# Reviewing a nanobody against a Thermincola monooxygenase

A phenylalanine carried on a helix marks the binding site on this target, an antibiotic biosynthesis monooxygenase from Thermincola. Around it lie leucines, other aromatic rings, a lysine and an arginine. All structures and changes in binding described here came from computation, and none was observed experimentally.

Target sequence: MIISIGRLVFKPGMEAKGLETVFENSALGAEQKGCLEATVLQNLDNPAEVLLISKWQDQVSYSNAITNLKRDPKARRLFLKVLPQLEKQPTYASYKILPT

Starting nanobody: QVQLQESGGGLVQPGGSLRLSCTASESTFLFLYMGWYRQISGKERELVARIDNEDGSTDYSDSVKGRFTITRDNTKNTVYLQMNSLKRGDTAVYYCNAIRLLSLFVAEIWGQGTQVTVSS

Predicted complex (target, then binder):
């Protein structure tokens, strides 16, 4: 299983609009085959900071979803919509779940 | 980390030409757009030219239309800016820019910039 974590920080005054856009992106992710979960977290100490967390069945389903979203006109428009709302460049990492 | 490397800047006389190159440190498959911005001294960074990596469509600022041409070579992960009929007002730092898909959102990537100076 793969977990993707994106960290976004919105400009002052853009927090509500930014959250709306991130929720729309999360919903597009949740529609993709092999997406097990898509969750938006807000930093309790900084409401302008959010994490977009998605959980994927495997690397193949994750890679296929990324390819589909890249080509989807609705997804592309939403991706571009978020950029002017951001205070700084977002960060990203993906993780595999290790057995315990 | 994805890096953008510019080259081709320099000093040129008015009416001359330069060709800028920008090469990405990875495949451009996940890039939605690549392009060029410039910062004229004392002004804000402005779009010069942009190419959509999916359909190849281009967008130019009015100040460069007909003089500048953006092209790409996806096999080399490179975008080019051919700058013709250069004017003193084109003197600026030119920055390569890309918009790259990161999972369910995008990141904007900037090069270090290359100086173009138009002077006689």
């Amino acid at each position: 299983m793969i977990i993707s974590i994106g960290r976004l920080v919105f400009k002052p005054g853009m927090e509500a609009k930014g959250l709306e856009t991130v929720f729309e992106n999360s919903a597009l992710g949740a529609e993709q085959k092999g997406c097990l979960e898509a969750t938006v977290l807000q930093n309790l100490d900084n409401p302008a900071e959010v994490l977009l967390i998605s959980k994927w069945q495997d690397q193949v389903s994750y890679s296929n979803a990324i390819t589909n979203l890249k080509r989807d006109p609705k997804a592309r428009r939403l991706f571009l919509k978020v950029l002017p709302q951001l205070e700084k460049q977002p960060t990203y990492a993906s993780y595999k779940i290790l057995p315990t | 980390q994805v890096q953008l490397q510019e080259s081709g800047g320099g000093l040129v006389q008015p009416g001359g030409s330069l060709r800028l190159s920008c090469t990405a440190s990875e495949s451009t498959f996940l890039f939605l757009y690549m392009g060029w911005y410039r910062q004229i001294s004392g002004k804000e960074r402005e779009l010069v030219a942009r190419i959509d990596n999916e359909d190849g469509s281009t967008d130019y600022s009015d100040s460069v239309k007909g003089r500048f041409t953006i092209t790409r070579d996806n096999t080399k992960n490179t975008v080019y800016l051919q700058m013709n009929s250069l004017k003193r007002g084109d003197t600026a730092v030119y920055y390569c820019n890309a918009i790259r898909l990161l999972s369910l959102f995008v990141a904007e990537i900037w090069g270090q910039g290359t100086q173009v100076t138009v002077s006689s």

Numbering runs sequentially along each chain, without an antibody numbering scheme. At the start, the nanobody's CDR3 loop reached between the target's helices, including that phenylalanine, Phe79, and the strands bearing Leu8, Leu52 and Tyr92. CDR1 and CDR2 met target Lys70 and Arg76. Each variant was made from, and compared with, the best design so far, called the template. All mutations were in the nanobody.

## 1. Positions 31 and 101

Phe31→Gly with Leu101→Ile scored far below the template, and the variant had no reliable pose. In CDR1, Phe31 had only grazed target Lys70, while Leu101 in CDR3 had packed against target Ile66, Lys70 and Phe79. Glycine may have loosened its loop, or isoleucine's branch near the backbone may have fitted poorly.

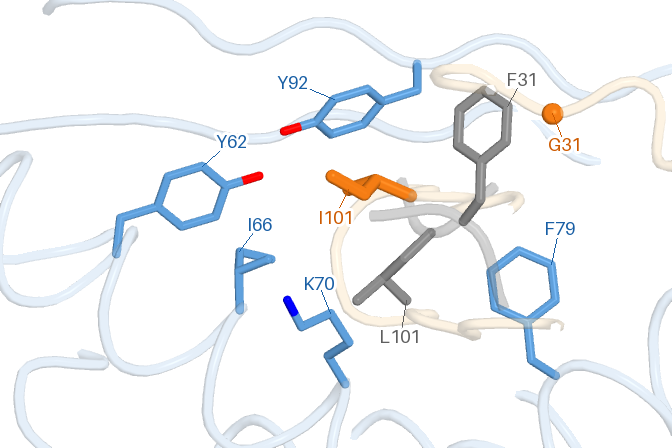
Leu101→Ile and Phe31→Gly near target Ile66, Lys70 and Phe79, with old side chains gray, new ones orange and target residues blue. Only one of the repeated predictions is pictured each time, with dashes for its possible hydrogen bonds; the description keeps to bonds found in a majority of the models.

## 2. Positions 52 and 103

With Asp52→Asn and Ser103→Ile, predicted affinity decreased sharply, and no placement could be trusted. Asp52 in CDR2 had formed a salt bridge with target Arg76, which neutral asparagine cannot do. Ser103 in CDR3 had hydrogen-bonded to target Ser4 and rested against Tyr62 and Tyr92. The lost charge was a plausible cause, though it was not tested alone.

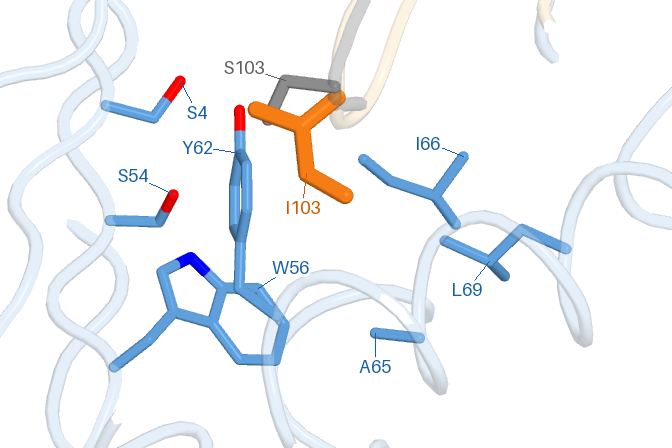
Ser103→Ile beside target Ser4, Trp56 and Tyr62.

## 3. Positions 32 and 103

Leu32→Ile with Ser103→Phe scored about level with the template, which was retained. Phe103 gave up the bond to target Ser4 but added Trp56 to its neighbors Tyr62 and Tyr92, so a ring could fit there. In CDR1, Ile32 kept target Arg76 but lost Lys70 and Phe79. Gains and losses may have canceled.

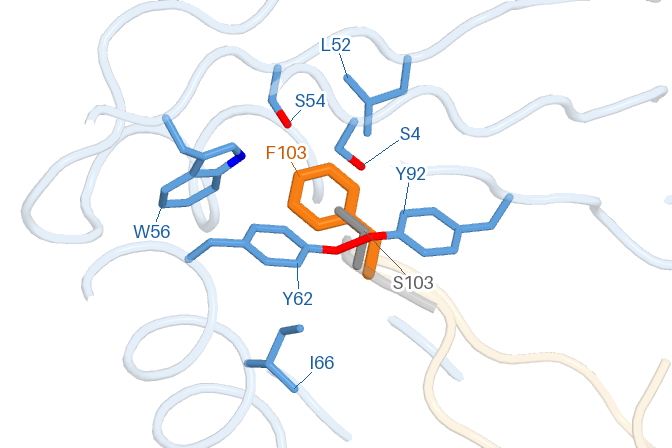
Ser103→Phe among target Trp56, Tyr62 and Tyr92.

## 4. Positions 29 and 104

The variant carrying Phe29→Leu and Leu104→Asn was expected to be a much weaker binder, and its pose was unresolved. Phe29 in CDR1 had bonded to target Lys70 through its backbone, which leucine could also do. Leu104 in CDR3 had packed against target Gly29 and Leu52, where burying a polar amide would probably be costly.

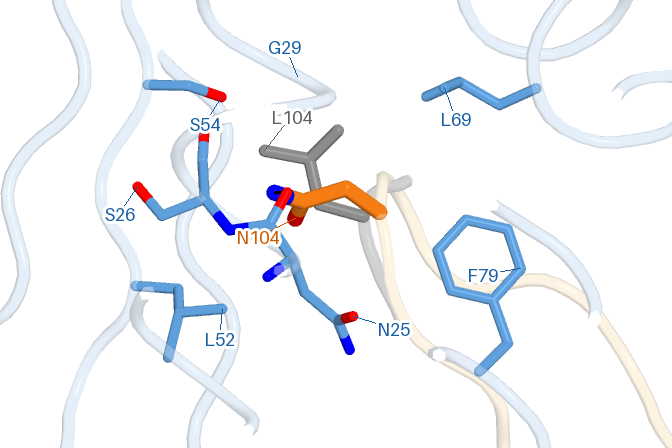
Leu104→Asn near target Asn25, Gly29 and Leu52.

## 5. Positions 29, 101, 103 and 105

Together, Phe29→Asp, Leu101→Trp, Ser103→Tyr and Phe105→Trp were expected to hurt badly, leaving no credible pose. Phe105 had already lain against target Gly6, Leu8, Pro90 and Tyr92. Enlarging three nearby CDR3 side chains at once may have overfilled the site, but no single mutation could be blamed.

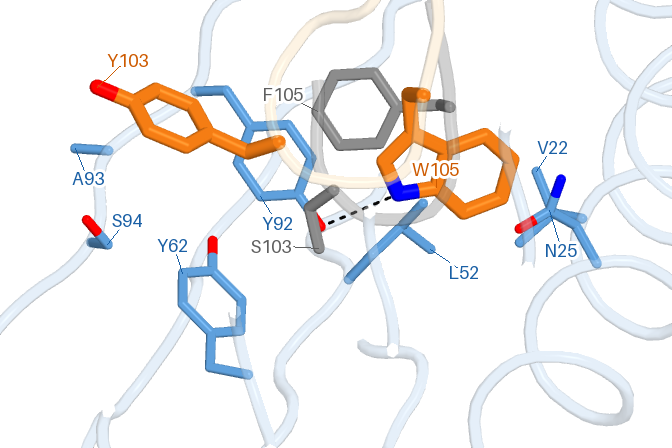
Phe105→Trp and Ser103→Tyr near target Leu52, Tyr62 and Tyr92.

## 6. Positions 32 and 105

Leu32→Tyr with Phe105→Val increased predicted affinity, and this variant became the template. Tyr32 kept target Lys70 and Arg76 and exchanged Phe79 for Leu80; a broad ring suits the long aliphatic stems of basic residues. The smaller Val105 retained target Leu8 and Pro90 but left Gly6 and Tyr92.

Nanobody Phe29 also gained packing against target Thr67, and nanobody Leu30 against Ile66 and Lys70. Closer seating of CDR1 may have outweighed losses such as the backbone bond from Leu104 to target Asn25.

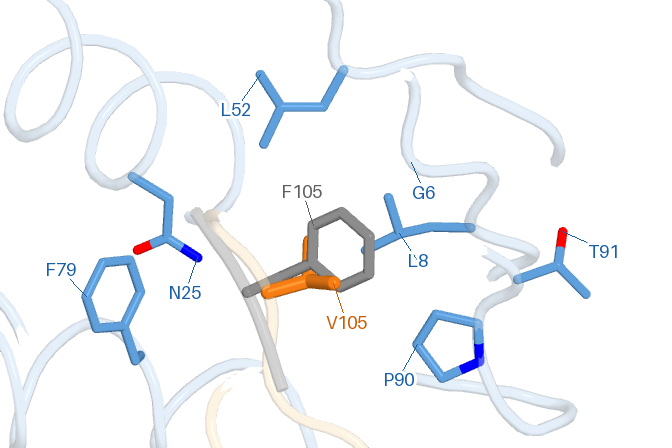
Phe105→Val near target Gly6, Leu8 and Pro90.

## 7. Positions 52 and 106

Asp52→Tyr plus Val106→Ile scored far below the new template and yielded no dependable pose. Tyrosine removed the charge that had paired with target Arg76. Isoleucine added bulk in CDR3, where Val106 already touched target Phe79 and Leu83. Either could have disrupted the fit.

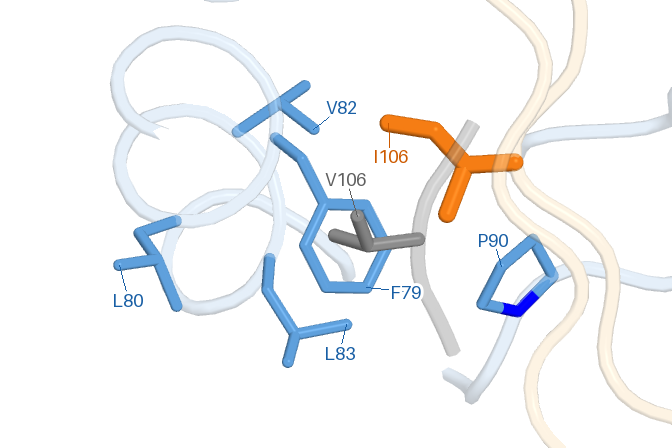
Val106→Ile beside target Phe79, Leu80 and Leu83.

## 8. Positions 32 and 104

Predicted affinity fell steeply with Tyr32→Asp and Leu104→Asp, and the nanobody shifted on the target. Asp32 gained a salt bridge and a backbone hydrogen bond to target Arg76, but lost the ring's packing. Asp104 abandoned target Gly29, Leu52 and Phe79 and merely brushed Tyr92. The new ion pair apparently could not repay the lost nonpolar contact.

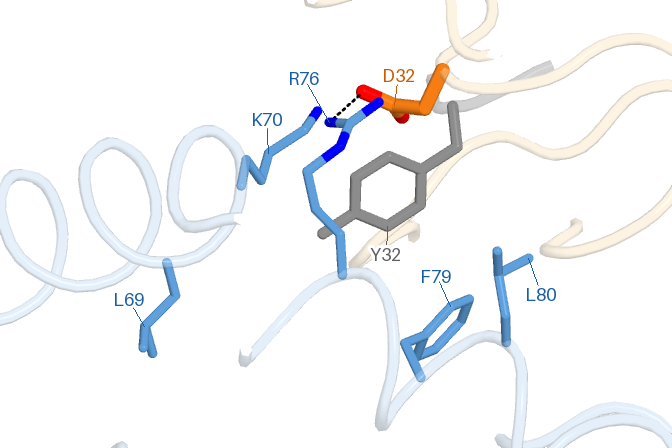
Tyr32→Asp near target Lys70, Arg76 and Leu80.

## 9. Positions 29, 54, 103 and 106

Phe29→Leu, Glu54→Asp, Ser103→Ala and Val106→Met gave what was expected to be a far weaker binder. Leu29 lost packing with target Thr67 and Arg71 and the backbone bond to Lys70, while Ala103 lost hydrogen bonds to target Ser4 and Tyr62. Yet Asp54 in CDR2 paired with both target Lys70 and Arg76, and Met106 added Leu80. These mixed changes did not readily explain so large a drop.

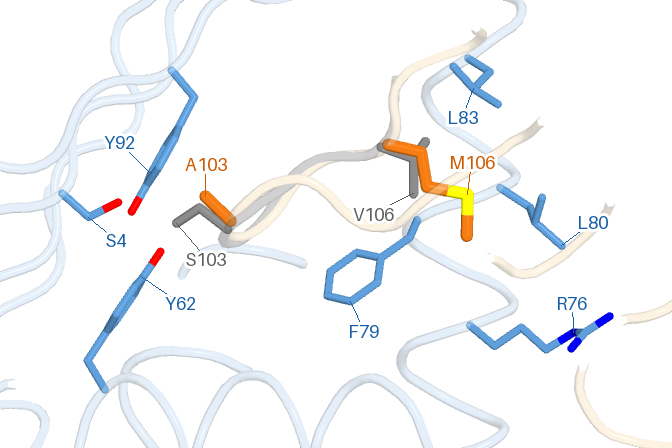
Val106→Met and Ser103→Ala with target Ser4, Tyr62, Phe79 and Leu80.

## 10. Positions 32, 101, 103 and 107

The combination of Tyr32→Val, Leu101→Gln, Ser103→Lys and Ala107→Trp scored well below the template, a large drop with no convincing pose. It removed the CDR1 ring and put an amide and a charge into largely nonpolar surroundings. It also placed a bulky side chain where Ala107 had just skirted target Leu83, Gln89 and Pro90. Any of these might have contributed.

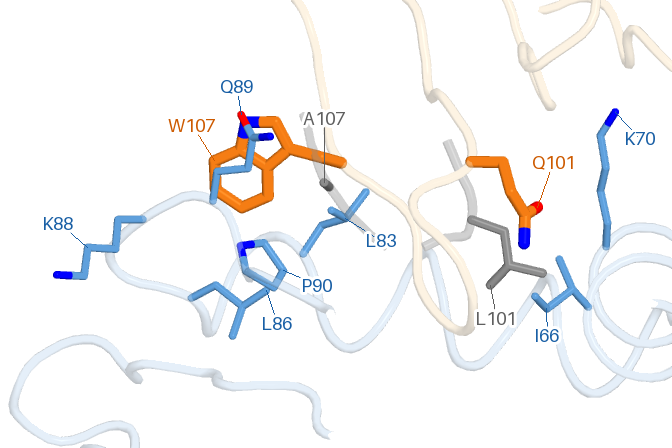
Ala107→Trp and Leu101→Gln near target Ile66, Lys70, Gln89 and Pro90.

## 11. Positions 29 and 32

Phe29→Tyr with Tyr32→Phe was expected to hurt binding. Phe32 kept the same target partners, Lys70, Arg76 and Leu80. Tyr29 retained the backbone bond to Lys70 but no longer packed against target Thr67 and Arg71. Nanobody Leu30, Phe31 and Leu101 all lost interactions with Lys70, suggesting a looser hold on that helix despite small CDR3 gains.

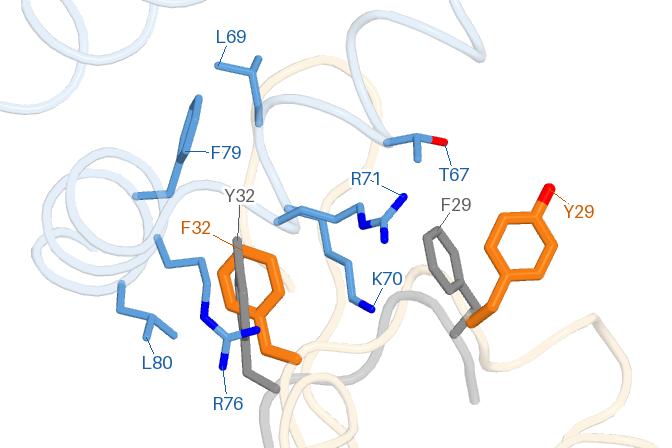
Tyr32→Phe and Phe29→Tyr along target Thr67, Lys70, Arg71 and Arg76.

## 12. Positions 102, 103, 106 and 108

With Leu102→Tyr, Ser103→Tyr, Val106→Ala and Glu108→Asp, all in CDR3, predicted affinity increased, and all four were carried forward. Tyr102 kept target Tyr92, added Pro90, and both packed against and hydrogen-bonded to Gln89. Tyr103 traded serine's hydrogen bonds for packing across target Gly29, Trp56, Tyr62, Leu69 and Tyr92, with a backbone bond to Tyr92.

Ala106 made a backbone-to-backbone hydrogen bond with target Phe79, perhaps because its small size let the loop approach. Asp108 exchanged a backbone bond to target Gln89 for contact with Leu83. Ser103→Tyr had also appeared in variant 5, so its value may have depended on smaller neighbors.

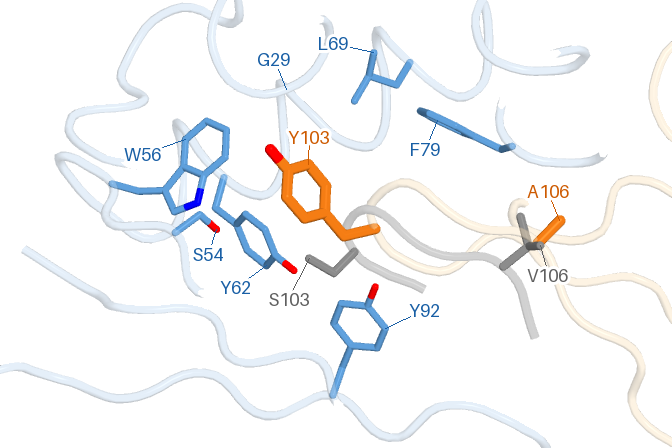
Ser103→Tyr and Val106→Ala with target Trp56, Tyr62, Phe79 and Tyr92.

## 13. Positions 29, 102, 103 and 105

Phe29→Leu, Tyr102→Met, Tyr103→Gly and Val105→Phe left predicted affinity essentially unchanged and were not adopted. Leu29 only grazed target Lys70, Met102 kept just Tyr92, and Gly103 gave up the ring's extensive packing. However, Phe105 reached target Gly6, Leu8, Pro90 and Tyr92, and nanobody Leu30 and Phe31 regained contact with Lys70. Bulk at 105 may have partly substituted for bulk at 103.

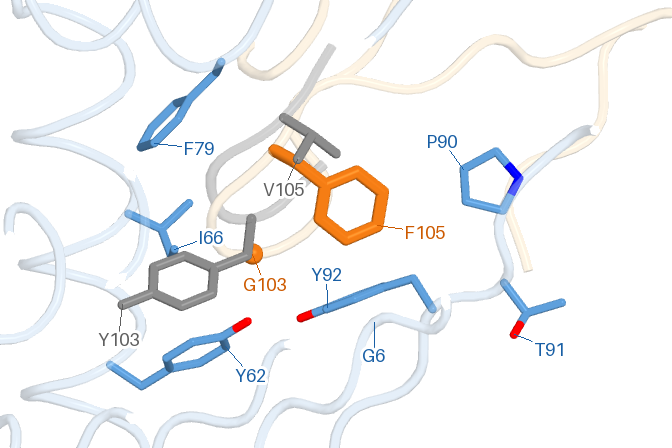
Val105→Phe and Tyr103→Gly near target Gly6, Tyr62, Pro90 and Tyr92.

## 14. Positions 29 and 101

Phe29→Leu with Leu101→Met scored above the template and replaced it. Leu101 had been touching target Lys70 and Phe79; the flexible, unbranched methionine reached Ile66 and Leu69 as well. Leu29 shed the ring's packing but preserved the backbone bond to Lys70, and nanobody Leu30 and Tyr103 gained contact with target Ile66. Methionine was the likelier source of the gain, although it was not isolated.

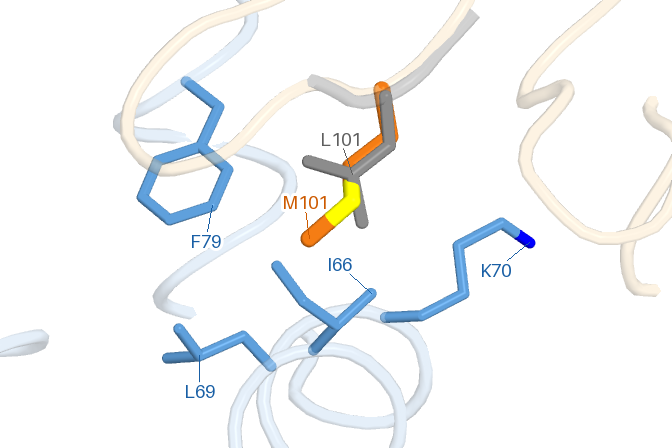
Leu101→Met among target Ile66, Leu69, Lys70 and Phe79.

## 15. Positions 32, 52, 54 and 104

Tyr32→Gln, Asp52→Glu, Glu54→Gln and Leu104→Gln were expected to weaken binding greatly, and the pose became uncertain. The mutations removed the ring beside target Arg76, lengthened the acid paired with it, and neutralized the partner of target Lys70. Another polar group also replaced Leu104, which had packed against target Asn25, Ser26, Leu52 and Phe79. Their separate effects could not be distinguished.

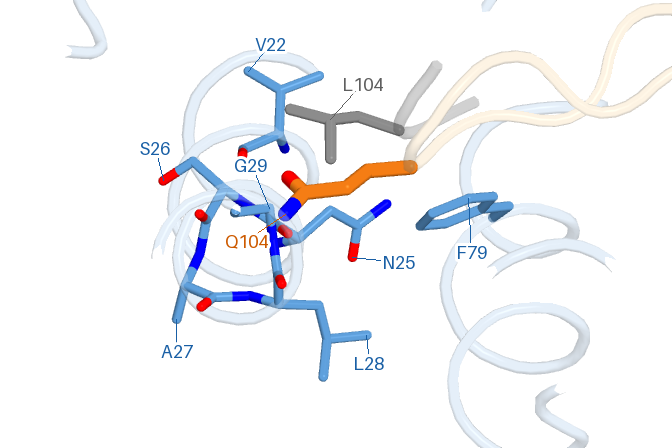
Leu104→Gln near target Asn25, Ser26 and Phe79, with the variant laid onto the earlier design's pose.

## 16. Positions 31 and 102

Phe31→Trp and Tyr102→Trp brought a large decrease in predicted affinity. Trp31 lost the backbone bond to target Lys70. Trp102 packed against target Gln89 and Pro90 but lost Tyr92 and the hydrogen bond to Gln89, which tyrosine's hydroxyl had probably supplied. Nanobody Gln1 and Val2 also lost contacts with Gln89, suggesting that the larger rings disturbed both edges of the interface.

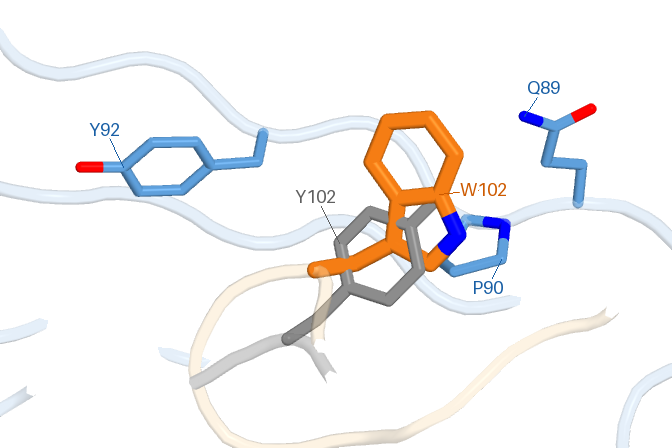
Tyr102→Trp beside target Gln89, Pro90 and Tyr92.

## 17. Positions 31 and 32

After Phe31→Val and Tyr32→Leu, the variant scored far below the template. Val31 made no lasting target contact, and Leu32 kept target Lys70 but lost Arg76 and Leu80. Phe31 had bonded only through its backbone, so its ring may have served to shape CDR1.

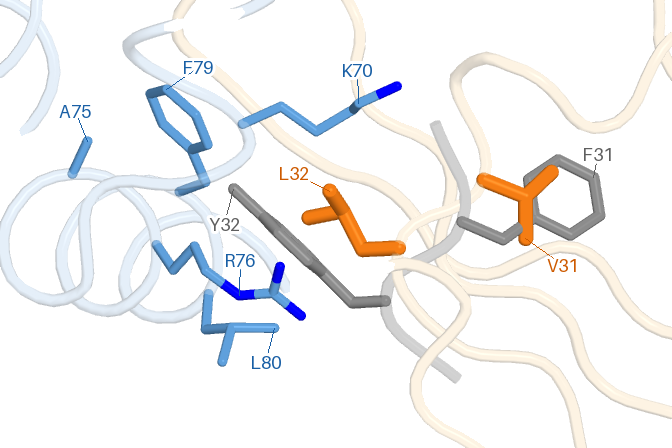
Tyr32→Leu and Phe31→Val near target Lys70, Arg76 and Leu80.

## 18. Positions 54 and 107

Glu54→Gly with Ala107→Ile was expected to make a much weaker binder, so the template stood. Gly54 lost the salt bridge to target Lys70. Ile107 added target Gln89 to its contact with Pro90, but nanobody Gln1 and Val2 lost interactions with Gln89. The missing charge and crowding at this loop were both plausible causes.

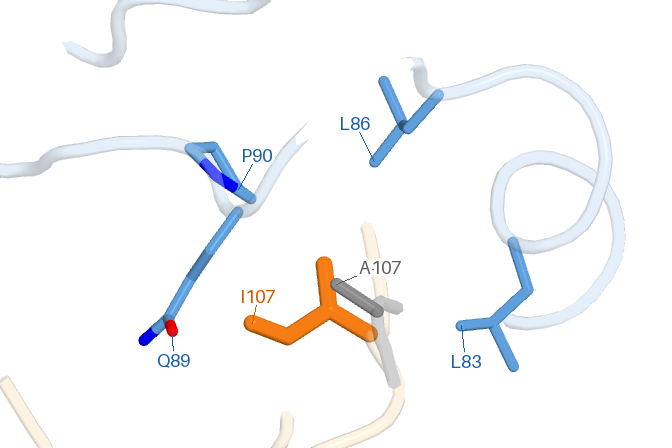
Ala107→Ile near target Leu83, Gln89 and Pro90.

## The resulting design

Variant 14 was the best overall, scoring far above the starting nanobody with a confidently predicted interface. It combined Phe29→Leu, Leu32→Tyr, Leu101→Met, Leu102→Tyr, Ser103→Tyr, Phe105→Val, Val106→Ala and Glu108→Asp.

Final nanobody: QVQLQESGGGLVQPGGSLRLSCTASESTLLFYYMGWYRQISGKERELVARIDNEDGSTDYSDSVKGRFTITRDNTKNTVYLQMNSLKRGDTAVYYCNAIRMYYLVAADIWGQGTQVTVSS

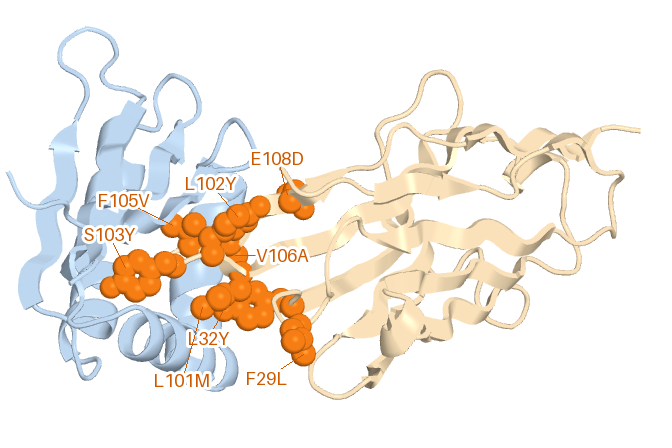
The whole final complex, with the target pale blue, the nanobody pale orange and side chains that differ from the start as orange spheres.

## What the predictions favored

Every variant combined mutations, so these preferences remained inferences. The predictions favored a largely nonpolar CDR3 fitted around target Phe79. That meant flexible methionine at 101 against target Ile66 and Leu69, leucine at 104 against Leu52, and tyrosine at 102 to bond with Gln89. Tyrosine at 103, beside target Trp56 and Tyr62, paired well with valine at 105, although glycine with phenylalanine was a comparable arrangement when accompanied by other changes. Alanine was favored at 106 and 107.

At target Lys70 and Arg76, the preferred nanobody residues were Tyr32 for packing, Asp52 and Glu54 for salt bridges, and Phe31, possibly for loop shape. Position 29 accepted phenylalanine or leucine.

The patterns to avoid were polar side chains at 104, replacement of Phe31, Asp52 or Glu54, added bulk at 106 or 107, and tryptophan in CDR3. Each appeared only in variants predicted to bind much more weakly.